Q: The target is an X8 domain-containing protein from Magnoliopsida.

Target sequence: MAKLPALCLCLLIFSSKTWCIAKPSTDETALQNNIEYACPLVDCSKFLQPGCPCFEPDNRMNHASVAMNVFYQRNGRNKWNCDFNNSGLITLTDPSYGGCVFE

Starting minibinder sequence: GDDDEEEEAERGLRFLINLLNFAVRKGYISREIAERLIRLAIELHEKMPDERPEVPKFIFQLIYQTLKNQGLDVEEVLAEFMA

Modelled complex:
């Protein structure tokens, strides 16, 4: 094993994290549909209830984005897991805010 | 037209960057958080031409919640910034 394998592994780790959020233009019906699709699959009751850090702001854009991202992360960050009928947006920048840390 | 929407989006983005820099100067937000929100705003603006009009509104909501979570009266912070 040449010295390059250890360096290659480090580079892969540093370059790989992405997130999934709803496109800012997504309408309320699509946001609700995204919530209703993702939440049963990731059990949103564990991170999207009043009092949880990611519950606020209490609107569909936020709730859909948090749920979509959990779904995306737990399914391996494949591009199709952020499609959500073309309403999903993959970011290279961590979309966390305030006390809400995106997975 | 499209030019008018792009100018409005760029003005919105500059307003948010100035607000974030102001908040850092006042100690309301850490530099690390502000830089991340600025990077996110720029990423969305550059990569998503069709979403550009909505980007400033979206980012502003994140700034608003970040200030609120620090226990600040966000309307007073905004009034201070705009004075």
């Amino acid at each position: 094993m040449a010295k390059l394998p250890a360096l290659c592994l480090c580079l892969l780790i540093f370059s790989s994290k992405t997130w999934c959020i709803a496109k800012p233009s997504t309408d309320e019906t699509a946001l609700q549909n995204n919530i209703e699709y993702a939440c049963p699959l990731v059990d949103c009751s564990k991170f999207l209830q009043p009092g949880c850090p990611c519950f606020e702001p209490d609107n569909r854009m936020n709730h859909a984005s948090v749920a979509m991202n959990v779904f995306y992360q737990r399914n391996g960050r494949n591009k199709w897991n952020c499609d959500f009928n073309n309403s999903g947006l993959i970011t290279l920048t961590d979309p966390s805010y305030g006390g809400c840390v995106f997975e | 037209g499209d030019d008018d929407e792009e100018e409005e989006a760029e003005r919105g983005l500059r307003f948010l960057i100035n607000l974030l820099n102001f908040a850092v100067r006042k100690g309301y937000i850490s530099r690390e958080i502000a830089e991340r929100l600025i990077r996110l705003a720029i990423e969305l603006h550059e990569k998503m031409p069709d979403e550009r009009p909505e980007v400033p509104k979206f980012i502003f909501q994140l700034i608003y919640q970040t200030l609120k979570n620090q226990g600040l009266d966000v309307e007073e912070v905004l009034a201070e910034f705009m004075a």

A: All the structures and binding effects discussed here are computed predictions, and none is a measurement.

Q: The first trial puts alanine in place of the binder's Gln65. What happens?

A: It brings a predicted gain and becomes the reference, the design that further changes must beat. Gln65, in the binder's third helix, lies against the target's Glu56, Pro57 and Tyr97. Alanine gives up Glu56 but still reaches both rings. A small nonpolar group may suit them better than a flexible amide, which is costly to immobilize and strip of water.

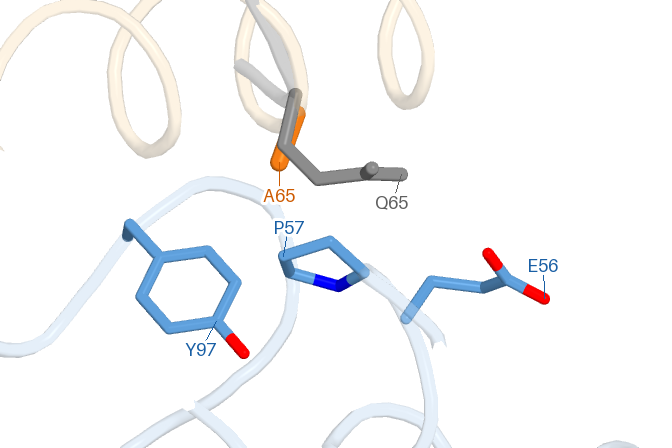
Alanine in place of Gln65 beside Glu56, Pro57 and Tyr97, with the old side chain gray, the new one orange and target residues blue. The close-ups each come from a single predicted structure, whose polar contacts are dashed; the text follows the consensus of the predictions, so the two can differ.

Q: What about aspartate in place of Glu54, in the same helix?

A: That is predicted to be neutral, so Glu54 stays. Both acids rest against the target's Pro24 and Ser25, and the binder's Glu51 picks up a contact with Pro24. Shortening the side chain while keeping its charge seems to matter little here.

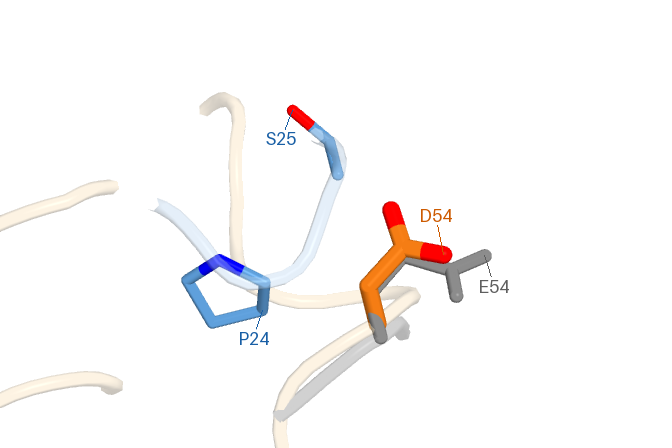
Aspartate in place of Glu54, with the target's Pro24 and Ser25.

Q: And tyrosine in place of the binder's Glu51?

A: The result is a large predicted loss, and the change is dropped. Glu51, also in the third helix, touches the target's Lys23 and hydrogen-bonds to both the backbone and side chain of Ser25. Tyrosine merely leans on Ser25. The binder's Glu54 also loses Pro24 and Ser25, and its Arg36 loses packing against Ser96. The carboxylate probably anchors this loop in a way a bulky ring cannot.

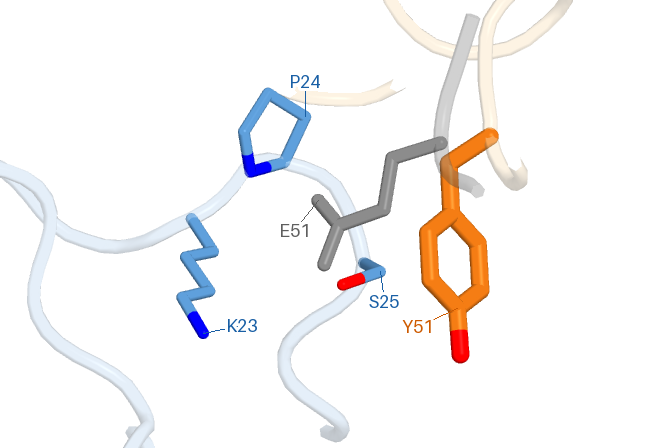
Tyrosine in place of Glu51, with the target's Lys23, Pro24 and Ser25.

Q: How does alanine fare in place of Leu40, in the binder's second helix?

A: It is predicted to be strongly deleterious, and leucine is kept. Leu40 nestles against the target's Thr91, Thr93 and Pro95. With alanine, no reliable binding arrangement emerges, so its contacts cannot be described. A methyl group is probably too small to cover the nonpolar surface these residues offer.

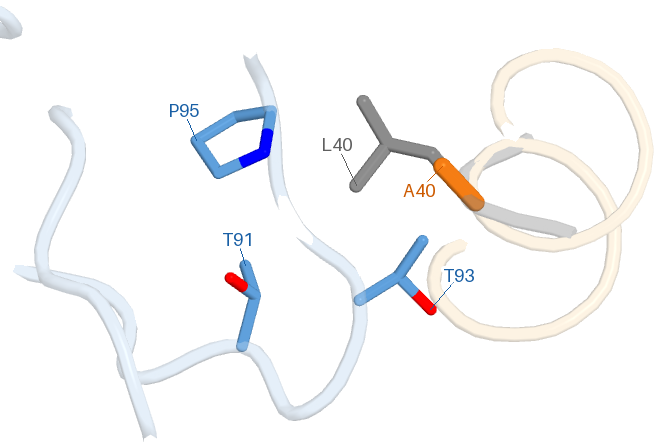
Alanine in place of Leu40, overlaid on the earlier design's pose, with the target's Thr91, Thr93 and Pro95.

Q: What does tyrosine do in place of the binder's Phe58?

A: It gives a predicted gain and joins Ala65 in the reference. From the third helix, either ring contacts the target's Ile21, Pro24 and Met61. The added hydroxyl may suit a partly exposed position, but no new hydrogen bond to the target appears, and the contacts do not explain the gain.

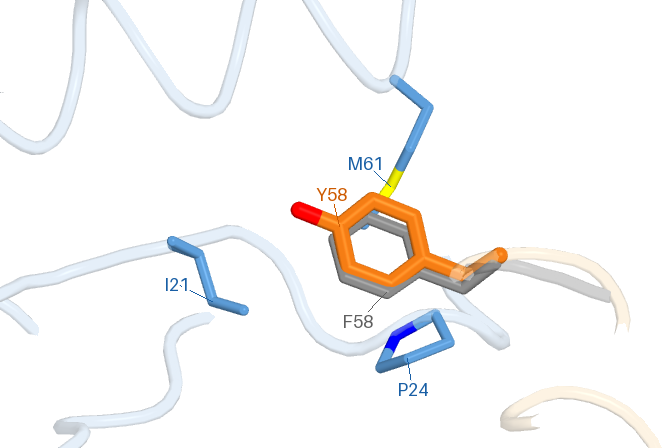
Tyrosine in place of Phe58, with the target's Ile21, Pro24 and Met61.

Q: What follows from glutamate in place of Asp4, in the binder's first helix?

A: The predicted effect is neutral, and the reference stands. Neither residue makes lasting contact with the target, so little would be expected from exchanging one acid for another.

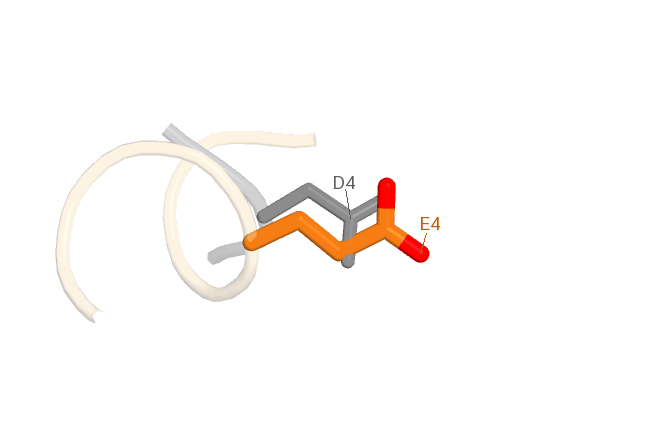
Glutamate in place of Asp4, with no target residue close enough to be drawn.

Q: Suppose the binder has glutamine in place of Glu43.

A: That produces a predicted loss and is not kept. Glu43, in the second helix, lies along the target's Thr91 and Leu92, hydrogen-bonding to the backbone of Leu92 and Thr93 and to the Thr93 side chain. Glutamine retains the Thr91 and Thr93 interactions but lets go of Leu92. Elsewhere, the binder's Glu51 gains contact with Lys23 and Pro24, and its Gln61 bonds to Asn59, without making up the difference. A carboxylate accepts hydrogen bonds through both oxygens, which probably fits this backbone better than an amide does.

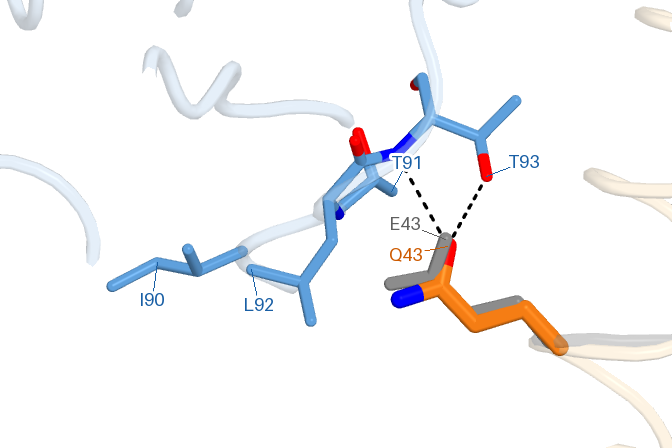
Glutamine in place of Glu43, with the target's Ile90, Thr91, Leu92 and Thr93.

Q: The next trial has methionine in place of the binder's Arg36. How does it compare?

A: It shows a large predicted loss, so arginine remains. In the reference, Arg36 reaches from the second helix to the target's Asp94 and Ser96, touching both and hydrogen-bonding to their backbone. Methionine keeps only the touch on Asp94. It has length but no hydrogen-bond donor, which this loop appears to need.

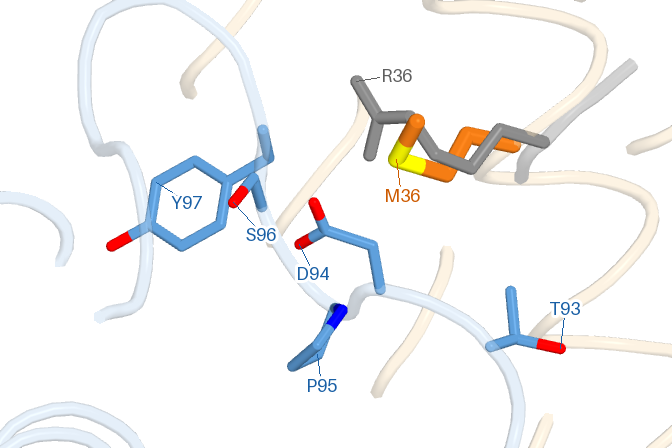
Methionine in place of Arg36, with the target's loop from Thr93 to Tyr97.

Q: And leucine in place of Arg36?

A: This too is predicted to be strongly deleterious and is set aside. The binder has no dependable placement on the target. Like methionine, leucine cannot reproduce arginine's bonds to the backbone of the target's Asp94 and Ser96, which supports the idea that the position needs a polar group.

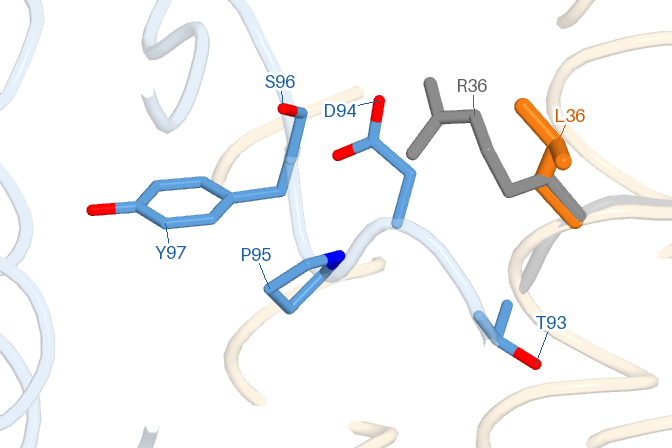
Leucine in place of Arg36, overlaid on the earlier design's pose, with the target's loop from Thr93 to Tyr97.

Q: What comes of tyrosine in place of the binder's Leu40?

A: A predicted loss, which leaves the reference unchanged. Tyrosine keeps leucine's contacts with the target's Thr91, Thr93 and Pro95 and adds Ile21. However, the binder's Leu44 loses Leu89, its Tyr58 loses Ile21 and its Asn69 loses Gly98. Meanwhile, binder residues Gln61 and Leu62 meet Pro57, and Gln61 bonds to Asn59. In this design the larger ring seems to shift the interface, so its extra contact comes at a price.

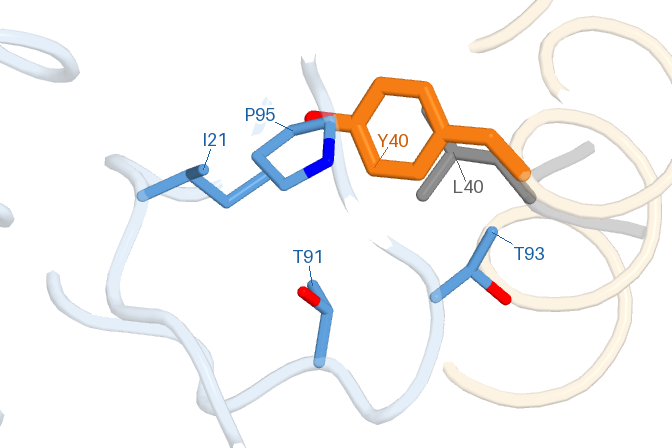
Tyrosine in place of Leu40, with the target's Ile21, Thr91, Thr93 and Pro95.

Q: How about tyrosine in place of Met48, in the loop between the binder's second and third helices?

A: This change is predicted to be beneficial, and the reference now carries Tyr48, Tyr58 and Ala65. Methionine touches the target's Lys23 and Leu89. Tyrosine leaves Lys23, stays against Leu89 and adds a hydrogen bond to the backbone of Ile90. The binder's Glu51 also trades its packing against Ser25 for Lys23 and Pro24, while keeping its hydrogen bonds. The gain plausibly comes from one side chain both covering a nonpolar residue and bonding to the strand beside it.

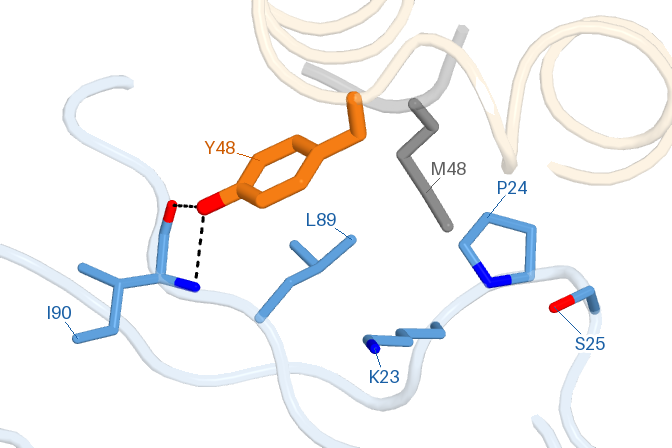
Tyrosine in place of Met48, with the target's Lys23, Pro24, Ser25, Leu89 and Ile90.

Q: What is the effect of arginine in place of the binder's Tyr58?

A: It is predicted to be neutral, and tyrosine stays. Arginine keeps the target's Pro24 and Met61 but loses Ile21, as does the binder's Leu44. Its long carbon chain may stand in for much of the ring, so an aromatic residue does not appear essential.

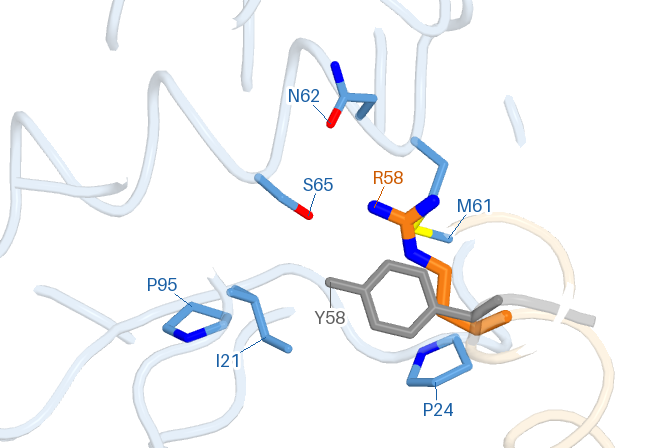
Arginine in place of Tyr58, with target residues including Ile21, Pro24 and Met61.

Q: And valine in place of Leu62, in the binder's third helix?

A: There is no clear predicted gain or loss, so Leu62 remains. Both side chains touch the target's Tyr97, suggesting that a smaller nonpolar group is enough. The binder's Leu44 again parts from Ile21 at no evident cost.

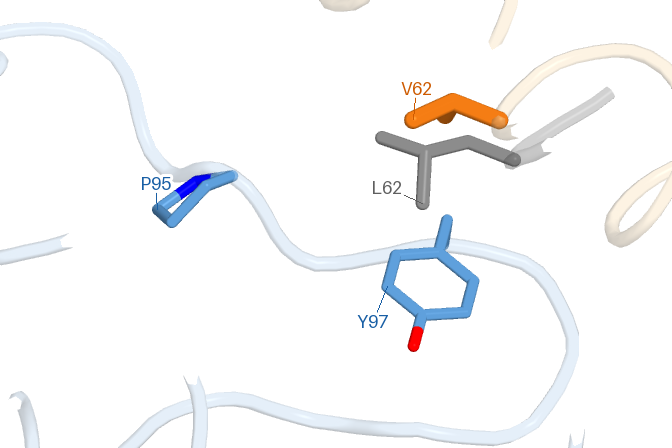
Valine in place of Leu62, with the target's Pro95 and Tyr97.

Q: What happens with methionine in place of the binder's Gln61?

A: The prediction is neutral, and the change is not adopted. Gln61, in the third helix, only grazes the target's Asn59. Methionine settles against the target's Pro57 and the target's own Met61. These look like suitable nonpolar partners, but added contact need not improve predicted binding.

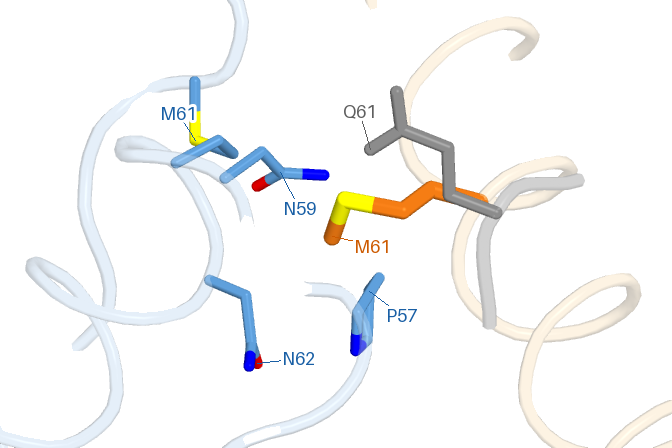
Methionine in place of the binder's Gln61, with the target's Pro57, Asn59, Met61 and Asn62.

Q: How does the binder do with valine in place of Glu43?

A: Valine is predicted to be deleterious, so glutamate is retained. The hydrogen bonds to the target's Leu92 and Thr93 disappear, leaving only glancing contact with Thr91 and Thr93. The binder's Leu40 also loses Thr91, its Leu44 loses Ile21, and its Lys47 loses a bond to the backbone of Ile90. Together with the glutamine result, this suggests that the site favors both glutamate's reach and its carboxylate.

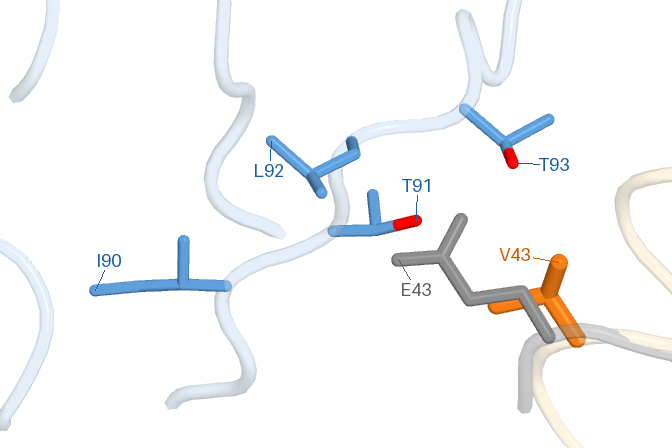
Valine in place of Glu43, with the target's Ile90, Thr91, Leu92 and Thr93.

Q: What about tyrosine in place of Leu40 again, now that the binder has Tyr48?

A: This time it is predicted to be neutral, and leucine stays. Tyrosine touches the target's Thr91, Thr93 and Pro95, as leucine does, without the earlier rearrangement. The references for these two trials differ only at position 48, so Tyr48 may steady the binder enough to accommodate the ring. The same change can fare differently as its surroundings change.

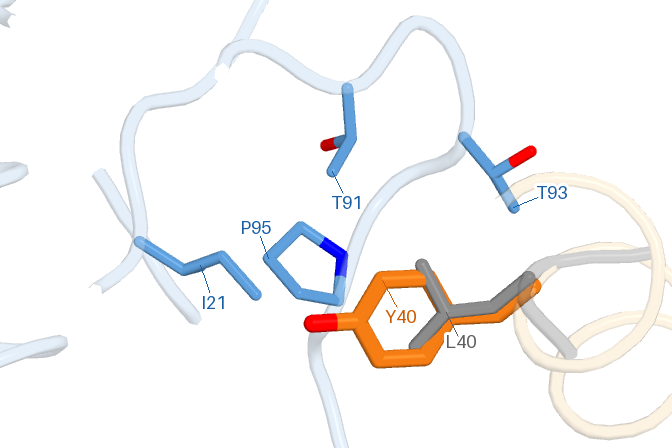
Tyrosine in place of Leu40 in the binder carrying Tyr48, with the target's Ile21, Thr91, Thr93 and Pro95.

Q: And asparagine in place of the binder's Arg36?

A: It comes out neutral in the prediction and is not carried forward. In this reference, arginine touches the target's Asp94 and Ser96 and bonds to the Ser96 backbone. Asparagine instead bonds to the Asp94 backbone, while the binder's Asn69 loses Gly98. Set against methionine and leucine, this suggests that a hydrogen bond to the loop matters more than length or positive charge, although those trials lacked Tyr48.

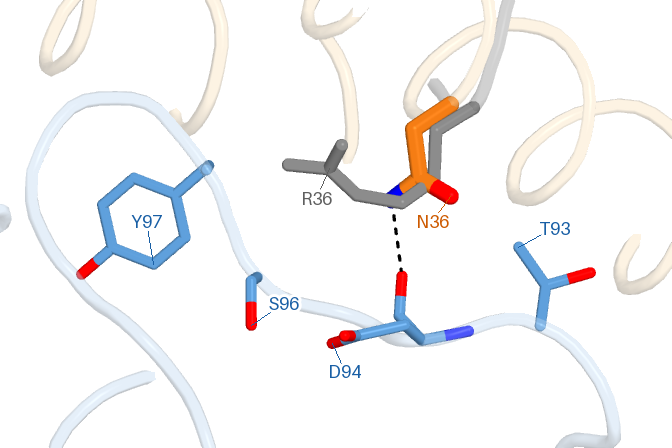
Asparagine in place of Arg36, with the target's Thr93, Asp94, Ser96 and Tyr97.

Q: What does isoleucine do in place of Leu37, in the binder's second helix?

A: It has a neutral predicted effect, so the reference holds. Leucine just brushes the target's Ser96, and isoleucine makes no consistent contact. The binder's Leu44 also loses Ile21. Position 37 seems peripheral to the interface.

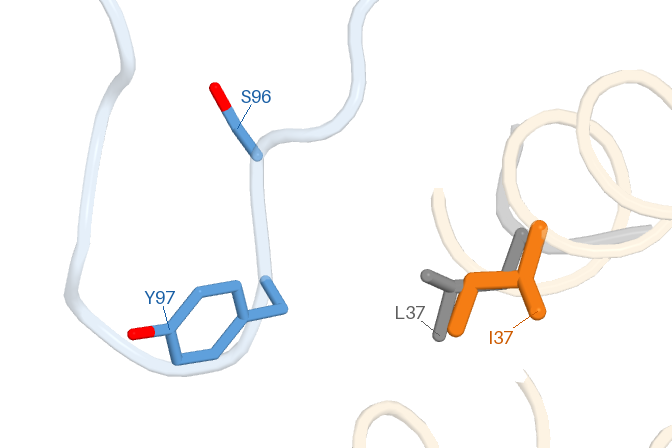
Isoleucine in place of Leu37, with the target's Ser96 and Tyr97.

Q: What about arginine in place of the binder's Glu51?

A: A large predicted loss follows, and Glu51 is kept. Glutamate lies against the target's Lys23 and Pro24 and hydrogen-bonds to Ser25, whereas the arginine variant has no trustworthy modelled position. Arginine cannot take over as a hydrogen-bond acceptor, and its positive charge may be unwelcome near Lys23. Since uncharged tyrosine also brings a large predicted loss, the missing carboxylate is the likelier common cause.

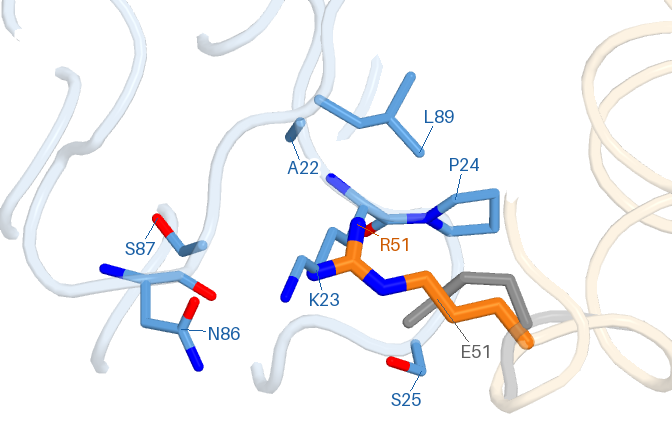
Arginine in place of Glu51, overlaid on the earlier design's pose, with target residues including Lys23, Pro24 and Ser25.

Q: Which design is best overall?

A: It is the one with tyrosine in place of Met48, tyrosine in place of Phe58 and alanine in place of Gln65. It shows a large predicted gain over the start, and its interface is modelled with confidence.

Final sequence: GDDDEEEEAERGLRFLINLLNFAVRKGYISREIAERLIRLAIELHEKYPDERPEVPKYIFQLIYATLKNQGLDVEEVLAEFMA

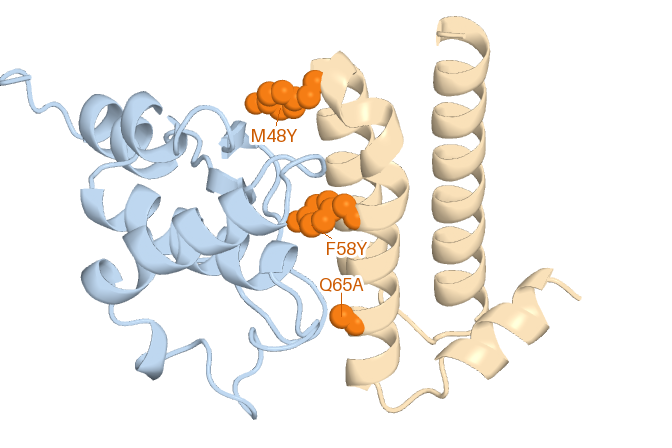
The whole final complex, with the target pale blue, the binder pale orange and the side chains that differ from the start as orange spheres.

Q: What does this target want from a binder?

A: The predictions favor polar side chains that bond to the backbone of its loops, with nonpolar packing between them. The binder's Glu43 serves the target's Leu92 and Thr93, and its Glu51 serves Ser25. Position 36 appears to need a donor, arginine or asparagine, for the loop around Asp94 and Ser96.

Binder position 40 needs enough bulk to cover the target's Thr91, Thr93 and Pro95, with leucine the most dependable choice. Tyrosine is favored at 48, against the target's Leu89 and Ile90, and at 58, against Ile21, Pro24 and Met61, where arginine does about as well. Small alanine suits position 65, beside the target's Pro57 and Tyr97. Binder positions 4, 37, 54, 61 and 62 tolerate the changes tried. The binder's Leu44, Lys47, Thr66 and Asn69 also meet the target, but their preferences are untested.

The predictions argue against replacing Glu43 or Glu51, putting a nonpolar side chain at 36 or shrinking Leu40 to alanine, and they give no reason to add bulk merely to gain contacts.